# A nanobody against a cyclic nucleotide-binding protein

The starting design was a nanobody of 120 residues, modelled with its three binding loops and part of its framework against a loop-rich face of the target. That target was a cyclic nucleotide-binding protein from Azospirillaceae, or possibly one domain of it. All structures and outcomes here were computed, so every change in binding is a model's judgment of the interface and was never measured.

The target sequence: MSDVERLFKLHMTPPFDRLRREELSVIARVSREIRWQPGQIIAGPDQPLRHLLIIRQGAVTLVGRPLPPIIGAGALLFEQPLPGPLVADLTQGAAGLTINRGHFFTIVNECPGLLVAFHECAGDMVSPWP

The starting nanobody: QVKLQQSGGGLVQPGGSLRLSCAASESIDSDVYMGWYRQAPGNQRELVATIYDEGHIIYADSVKGRFTISRDNAKNTVYLQMNNLEPGDTAVYYCNLSTFVDGLLDPPYWGQGTQVTVSS

The two are predicted to dock like this:
Amino acid sequence: MSDVERLFKLHMTPPFDRLRREELSVIARVSREIRWQPGQIIAGPDQPLRHLLIIRQGAVTLVGRPLPPIIGAGALLFEQPLPGPLVADLTQGAAGLTINRGHFFTIVNECPGLLVAFHECAGDMVSPWP
Amino acid sequence: QVKLQQSGGGLVQPGGSLRLSCAASESIDSDVYMGWYRQAPGNQRELVATIYDEGHIIYADSVKGRFTISRDNAKNTVYLQMNNLEPGDTAVYYCNLSTFVDGLLDPPYWGQGTQVTVSS
């Protein structure tokens, strides 16, 4: 996927729809594509998740329950271990983008409003802890 | 490169039992996930059970209470005890092993698969 395609898809995905083109371009450039097969374990319990995951195909589940498409903001901000394993959807798997911890905090430091948006995503969806 | 050697499959009658084994070719750090997946003809590969060190275990709902996963770190081996087998358990069973990189599991190493057939 090209950087232009990543930019467009990020712009369509809250909270990234709140960002300027320059900010989105940085995120697109530093993100990496990743794919998991159905049922694949993505991250284990009692481990710090040091990535932000942006799921664009399939889903990621925690204890059998599907999570929102933005995962890991809470884990990155609060450095707490996952309460259980993250598993790719048993039928569709999961695919999307990852942003490592260093890039995540660089982006947040450049765009403090994004920190508020990520905090809202972590609190609003289901559990405060992916 | 880690290689996974599977053993223990075969043909069994409904209600019977089998034990699958999967041994890693090298000494494995305890900080890995090992597990079992299965694939029946025409179906996607599905999770059966997975184990992390110290008893973090996940079972698929369809096998819970009948299958038991266990791990012997001294032998670098994961086991799947399958009791009260049903025809729906017929599949090729694959073991796998995954290591962590920054809290994400790398793409797993896979065993070659072993056939389990439950038939009268």
């Amino acid at each position: 996927m090209s950087d232009v395609e990543r930019l467009f898809k990020l712009h369509m995905t809250p909270p990234f729809d709140r960002l300027r083109r320059e900010e989105l371009s940085v995120i697109a450039r530093v993100s990496r594509e990743i794919r998991w097969q159905p049922g694949q374990i993505i991250a284990g319990p009692d481990q710090p998740l040091r990535h932000l995951l942006i799921i664009r195909q399939g889903a990621v589940t925690l204890v059998g329950r599907p999570l929102p498409p933005i995962i890991g903001a809470g884990a990155l901000l609060f450095e707490q271990p996952l309460p259980g394993p993250l598993v790719a959807d048993l039928t569709q798997g999961a695919a999307g983008l990852t942003i490592n911890r260093g890039h995540f905090f660089t982006i947040v430091n450049e765009c403090p409003g994004l920190l508020v948006a990520f905090h809202e995503c972590a609190g609003d969806m289901v559990s405060p802890w992916p | 490169q880690v290689k996974l050697q599977q053993s223990g499959g075969g043909l069994v009658q409904p209600g019977g039992s089998l034990r699958l084994s999967c041994a890693a070719s090298e000494s494995i750090d305890s900080d890995v996930y090992m597990g079992w997946y299965r694939q029946a003809p025409g179906n996607q590969r599905e999770l059966v059970a997975t184990i992390y060190d110290e008893g973090h275990i996940i079972y698929a709902d369809s096998v819970k209470g009948r299958f038991t996963i266990s791990r012997d770190n001294a032998k670098n081996t994961v086991y799947l005890q399958m009791n009260n087998l049903e025809p729906g358990d017929t599949a090729v069973y694959y073991c796998n092993l995954s290591t962590f990189v920054d809290g994400l599991l790398d793409p797993p190493y896979w065993g070659q698969g072993t056939q389990v057939t439950v038939s009268s």

Numbering runs sequentially along each chain, without an antibody scheme. In CDR1, Asp31 hydrogen-bonded to the target's Gln47, and Tyr33 lay against its Gly44 and Pro45. In CDR2, Thr50 touched the target's Ile41, Tyr52 bonded to its Gln47, and His56 rested on its Pro45. Framework Tyr37 bonded to the backbone of the target's Gly39.

CDR3 ran along the same stretch. Phe100 covered the target's Ala43, Gly44 and Gln47, Leu104 reached its Ile42, His51 and Leu53, and Pro108 met its Gln40. Asp102 and Leu105 paired their backbones with the target's Arg50 and Ile42, respectively. Each variant was built on the running best and compared with it.

## The nonpolar patches and their rim

We began in CDR2 with p.Thr50Phe, which was predicted to be harmful. Threonine had rested against the target's Ile41, whereas with phenylalanine the model could not place the nanobody reliably. A large ring may not have fitted there, however well it matched isoleucine in chemistry.

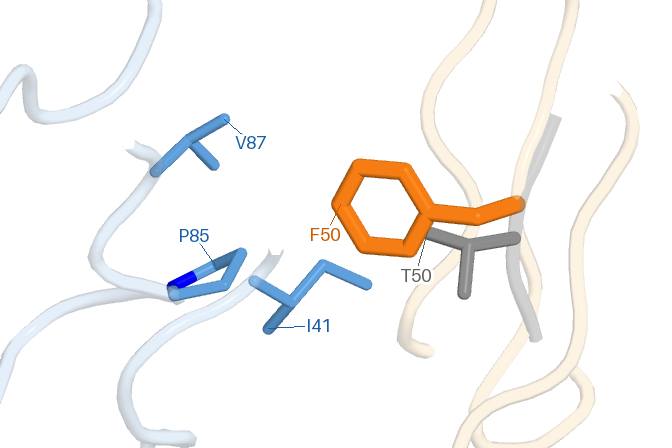
The replacement p.Thr50Phe near the target's Ile41, Pro85 and Val87, with the old side chain gray, the new one orange and target residues blue. The close-ups each come from a single predicted structure, whose polar contacts are dashed; the text goes by what most predictions agree on, which may be fewer bonds.

In CDR3, p.Leu104Phe made the nanobody less likely to bind, by the model. Leucine had nestled among the target's Ile42, His51 and Leu53, and the variant had no dependable pose. Both side chains are hydrophobic, so the rigid ring's size or shape was the likelier problem.

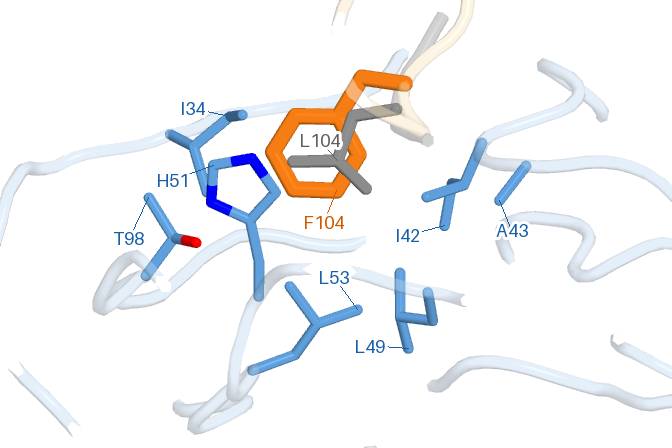
The replacement p.Leu104Phe beside the target's Ile42, His51 and Leu53.

With p.Pro107Glu, computed binding went up sharply. This CDR3 proline had only grazed the target's Gln40, and glutamate made no lasting contact. Elsewhere, the binder's Tyr33, Tyr37 and Arg45 gained contacts with the target's Pro85, Gln40 and Gln37, respectively, while a few others lapsed, including Phe100's with the target's Gln47. Removing proline's backbone constraint may have let the loop settle differently, though the contacts did not explain so large a gain. This variant became the running best.

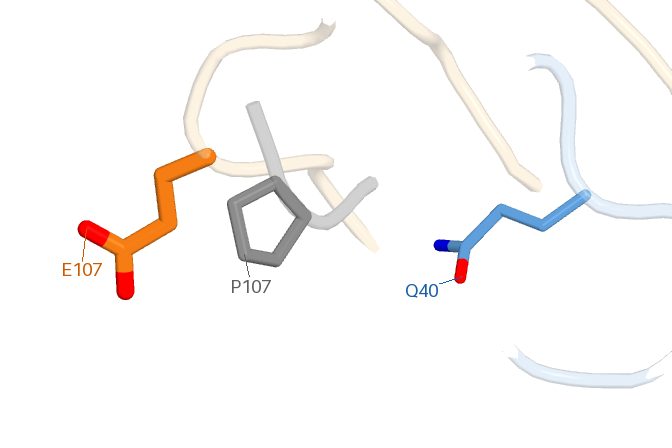
The replacement p.Pro107Glu near the target's Gln40.

Predicted binding was reduced by p.Leu104Ser. In the running best, leucine lay against the target's Ile42, Leu49 and His51, and the small, polar serine held none of them. The backbone bonds from Asp102 and Leu105 to the target also disappeared, suggesting that leucine helped hold its neighbours in register.

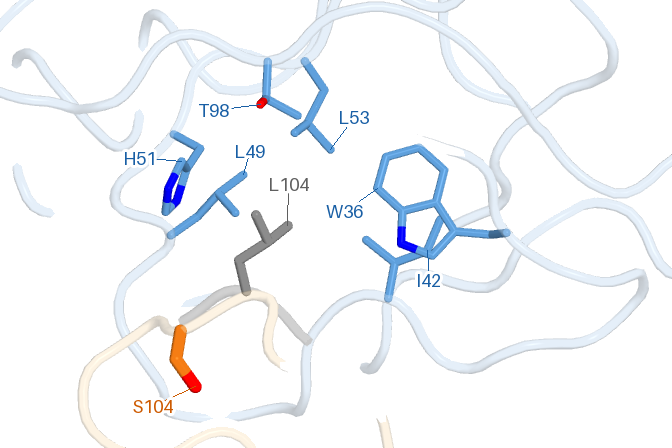
The replacement p.Leu104Ser beside the target's Ile42, Leu49 and His51.

For p.Leu104Val, computed binding fell steeply. Valine kept the target's His51 but lost its Ile42 and Leu49, probably because it is shorter and branches nearer the backbone. Why it fared worse than serine was not evident from the contacts.

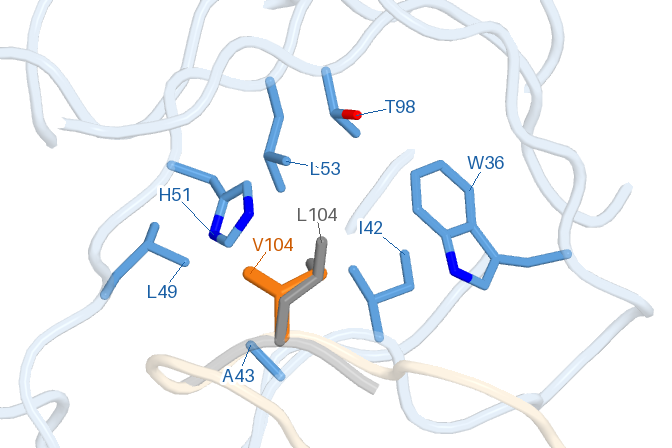
The replacement p.Leu104Val with the target's Ile42, Leu49 and His51.

## CDR1 and the tip of CDR3

The combination p.Asp31Ser + p.Phe100Arg + p.Asp102Met was predicted to be very harmful. Ser31 lost the hydrogen bond to the target's Gln47. Arg100 bonded to that glutamine instead, but gave up phenylalanine's cover of the target's Ile41, Ala43 and Gly44. Met102 let go of the target's Arg50, and the whole pose shifted. No single replacement could be blamed.

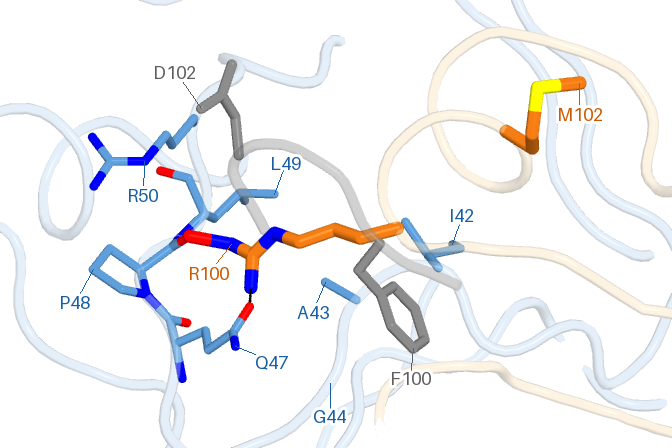
The replacements p.Phe100Arg + p.Asp102Met near the target's Ala43, Gly44, Gln47 and Arg50.

By the model, p.Tyr33Asp left the nanobody far less likely to bind. The CDR1 tyrosine had spanned the target's Ile41 and Pro85, while aspartate reached only Ile41. Although the binder's Tyr52 picked up both contacts, a charge against this nonpolar surface was probably a poor substitute for a ring.

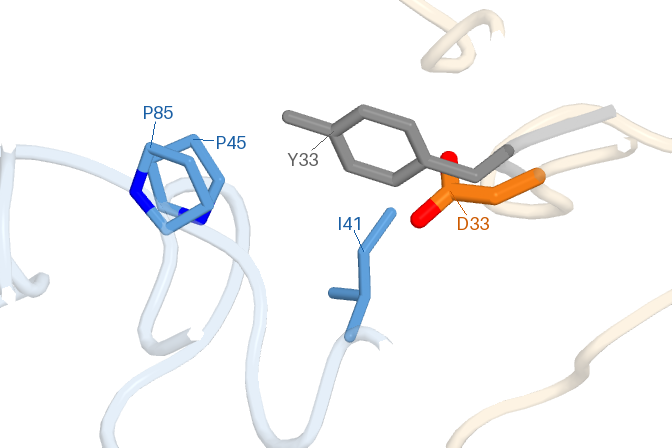
The replacement p.Tyr33Asp beside the target's Ile41, Pro45 and Pro85.

Back in CDR3, p.Phe100Leu greatly reduced predicted binding. Phenylalanine had lain across the target's Ile41, Ala43 and Gly44, and leucine found no stable contact. Alanine and glycine leave the backbone exposed, and such a surface may suit a broad, flat ring better than a branched chain.

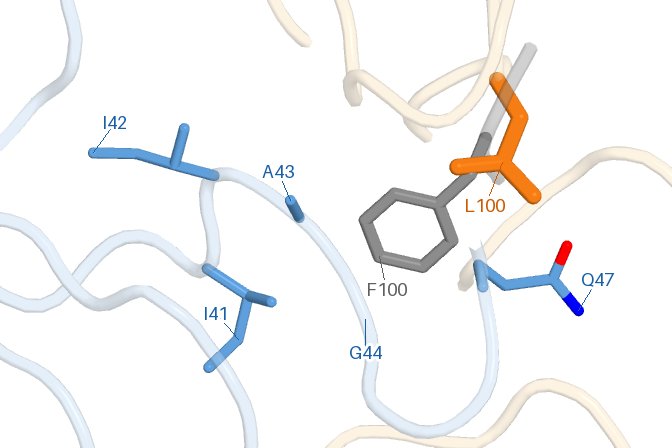
The replacement p.Phe100Leu near the target's Ile41, Ala43 and Gly44.

Computed binding went down a long way with p.Gly103Asp. Glycine had skimmed the target's loop between Ile42 and Leu49, whereas aspartate formed a salt bridge with its Arg50. Neighbouring CDR3 residues found new partners, but the binder's Tyr33 left the target's Pro85 and its Tyr52 left the target's Pro45. An attractive charge pair apparently did not repay the rearrangement.

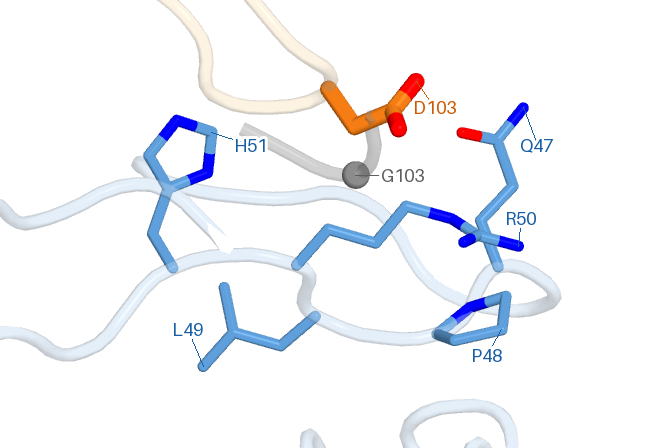
The replacement p.Gly103Asp with the target's Gln47, Pro48 and Arg50.

The longer acid in p.Gly103Glu was also predicted to be strongly harmful. Where glycine had sat lightly against the target's loop, glutamate yielded no trustworthy pose. Together, the two acids suggested that negative charge was unwelcome here, despite the target's nearby Arg50.

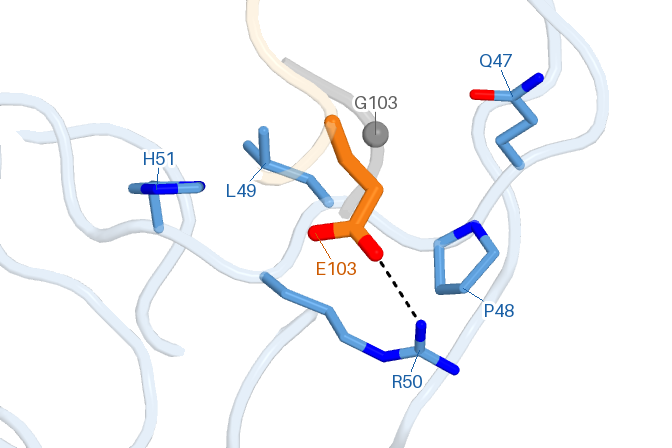
The replacement p.Gly103Glu near the target's Gln47, Pro48 and Arg50.

With p.Ile58Glu + p.Asp102Tyr + p.Gly103Ser, binding became much less likely in the model. The variant put a charge in CDR2 near the target's Ile41, Pro85 and Val87, and enlarged the CDR3 residues by its Arg50 and the adjoining loop. No reliable pose emerged, and the effects could not be separated.

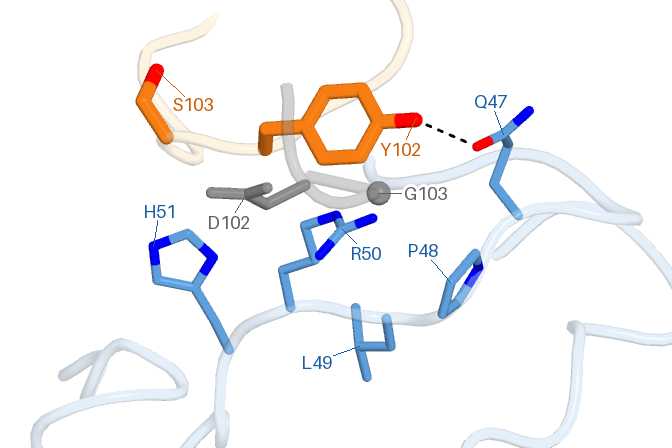
The replacements p.Asp102Tyr + p.Gly103Ser beside the target's Pro48, Arg50 and His51.

Predicted binding was essentially unchanged by p.Asp31Ile + p.Asp102Asn + p.Pro108Ile. Ile31 leaned on the target's Gln47 in place of a hydrogen bond, Asn102 kept the backbone pairing with its Arg50, and Ile108 brushed its Gln40 as proline had. The binder's Asp53 also came near the target's like-charged Asp46. The acids at 31 and 102 seemed dispensable, although opposing effects could have cancelled. The running best stayed as it was.

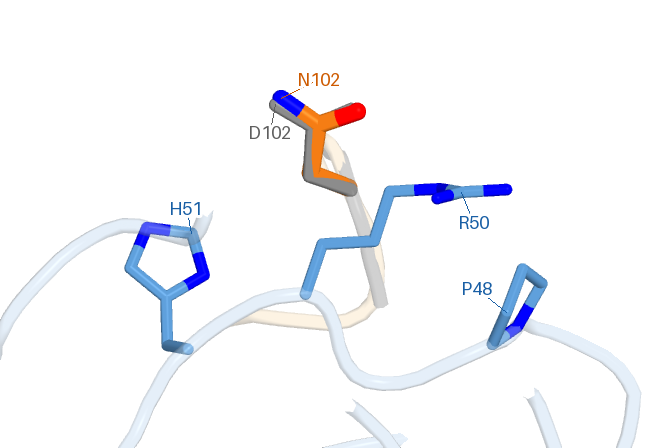
The replacement p.Asp102Asn with the target's Pro48, Arg50 and His51.

For p.Tyr52Arg + p.Asp102Glu + p.Leu104Ile, computed binding went down. Arg52 kept tyrosine's contact with the target's Pro45, bonded to that residue's backbone and formed a salt bridge with the target's Asp46. Glu102 preserved the pairing with the target's Arg50. Ile104, like valine, retained only the target's His51, which made it a plausible but unproven cause.

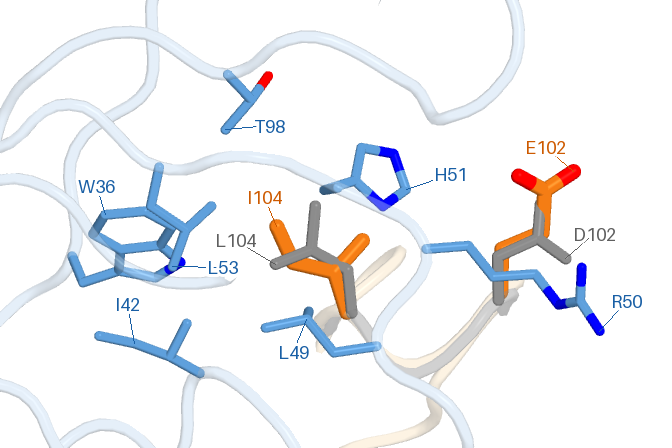
The replacements p.Leu104Ile + p.Asp102Glu near the target's Ile42, Leu49, Arg50 and His51.

The model judged p.Asp102Lys + p.Gly103Pro + p.Leu104Ala very harmful to binding and gave it no dependable pose. Lysine brought a positive charge toward the target's Arg50, proline restricted a flexible backbone, and alanine removed most of the side chain that had met the target's Ile42, Leu49 and His51. Any of these might have contributed.

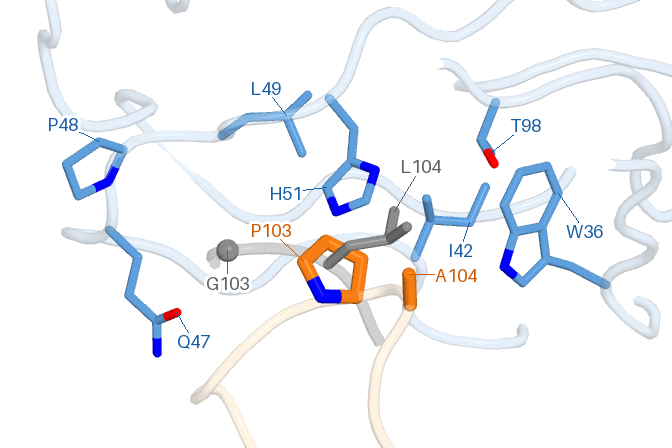
The replacements p.Leu104Ala + p.Gly103Pro, with the variant laid onto the earlier design's pose, beside the target's Ile42, Pro48, Leu49 and His51.

## Along the target's loop from Trp36 to Arg50

Predicted binding was improved by p.Leu105Ala. Leucine had touched the target's Gln40 and Ile42. Alanine lost Gln40, kept both the contact and the backbone pairing with Ile42, and added a hydrogen bond from its own backbone to the target's Trp36. The pose shifted, moving the binder's Tyr37 from the target's Gly39 toward its Gln37 and Pro38. A smaller side chain may have let the backbone seat more comfortably. This became the running best.

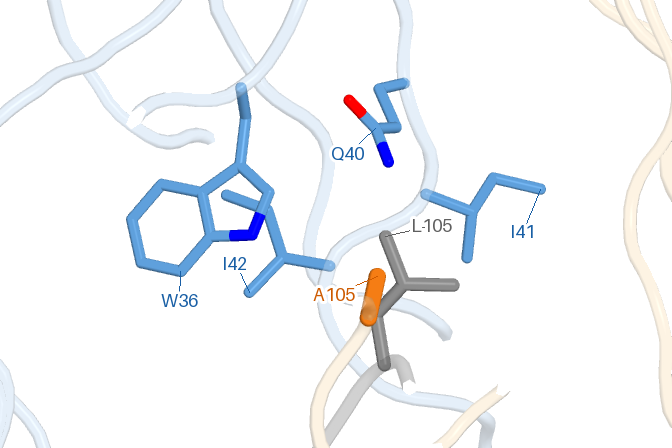
The replacement p.Leu105Ala with the target's Trp36, Gln40 and Ile42.

On that background, p.Tyr33Phe + p.Ser98Gln + p.Gly103Asn was predicted to be helpful. Phe33 extended from the target's Ile41 to its Pro45 and Pro85, and Gln98 kept serine's hydrogen bond to its Gln40. Asn103 settled against the target's Ala43, Gly44, Gln47 and Pro48, bonding to the backbones of Gly44 and Gln47. Unlike the acids tried there, a neutral amide can donate hydrogen bonds to backbone carbonyls, which may explain the fit. The binder's Asp31 and Tyr37 also regained their original bonds. Credit could not be divided, and all three replacements were carried forward.

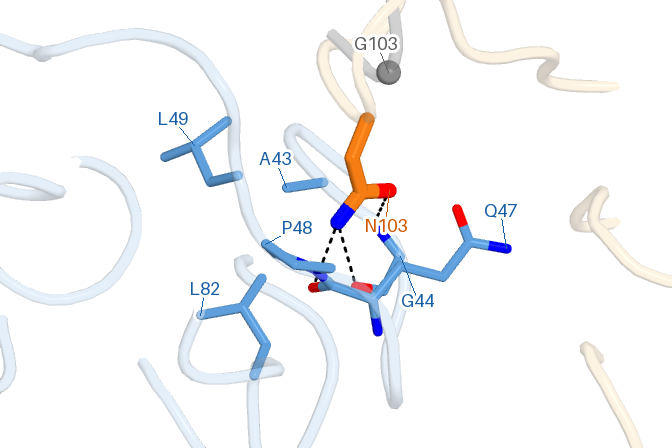
The replacement p.Gly103Asn beside the target's Ala43, Gly44, Gln47 and Pro48.

With p.Asn103Leu, computed binding dropped sharply. Leucine touched the target's Gln47, Pro48 and Arg50 but could not make the amide's hydrogen bonds. The binder's Asp102 switched from the target's Arg50 to its His51, and Asp31 lost the target's Gln47. Since leucine is roughly asparagine's size, this pointed to the value of the polar group.

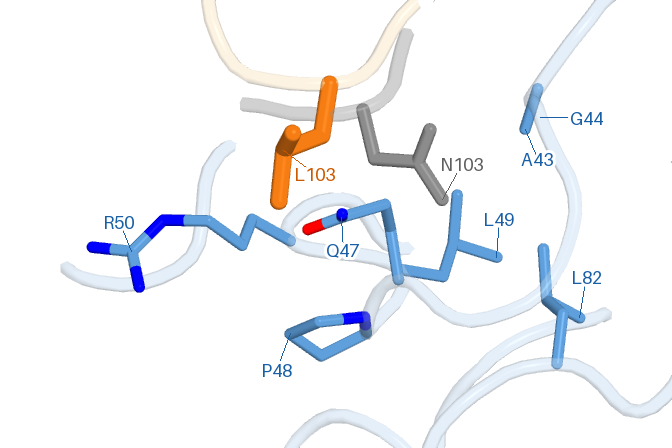
The replacement p.Asn103Leu near the target's Gly44, Gln47, Pro48 and Arg50.

## The CDR2 flank

The conservative p.Ile58Leu was predicted to be harmless, with no clear gain. Isoleucine had lightly touched the target's Ile41, Pro85 and Val87, and leucine rested more firmly on Val87. This edge seemed to accept either shape, and the running best kept isoleucine.

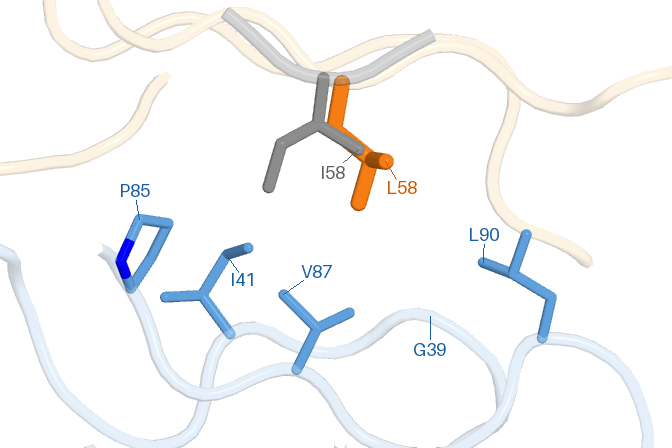
The replacement p.Ile58Leu with the target's Ile41, Pro85 and Val87.

## The interface as a whole

The best design overall carried p.Tyr33Phe + p.Ser98Gln + p.Gly103Asn + p.Leu105Ala + p.Pro107Glu. Its interface was modelled with confidence, and its predicted binding was far better than that of the starting design.

Its sequence: QVKLQQSGGGLVQPGGSLRLSCAASESIDSDVFMGWYRQAPGNQRELVATIYDEGHIIYADSVKGRFTISRDNAKNTVYLQMNNLEPGDTAVYYCNLQTFVDNLADEPYWGQGTQVTVSS

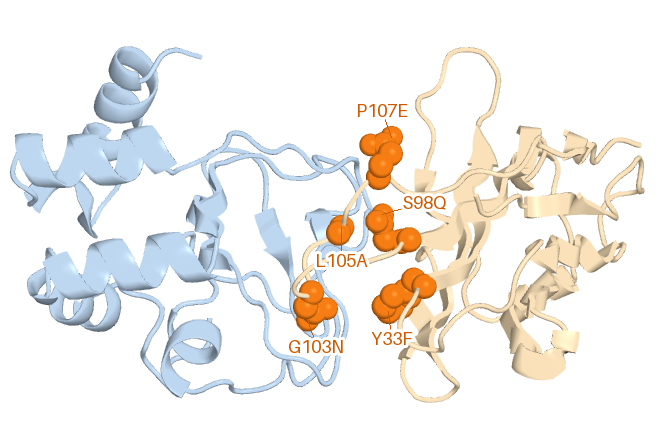
The whole final complex, with the target pale blue, the binder pale orange and side chains that differ from the start as orange spheres.

So what did this target want? The predictions favored a CDR3 that paired its backbone with the target's Arg50 and Ile42, through binder positions 102 and 105. Aspartate or asparagine seemed acceptable at 102, and alanine was preferred to leucine at 105. Between them, the model favored asparagine at 103, bonded to the target's loop backbone, and leucine at 104, against the target's Leu49 and His51. On the nonpolar surface around the target's Ile41, it favored aromatic rings at binder positions 33 and 100. Glutamate was preferred to proline at 107, probably for an indirect reason.

The predictions argued against a bulky ring at binder position 50, an acid at 33, leucine at 100, an acid or leucine at 103, and every substitute tried at 104. Neither variant that gained a salt bridge improved computed binding. The model favored matching the target's shape and satisfying its backbone over reaching for its charges.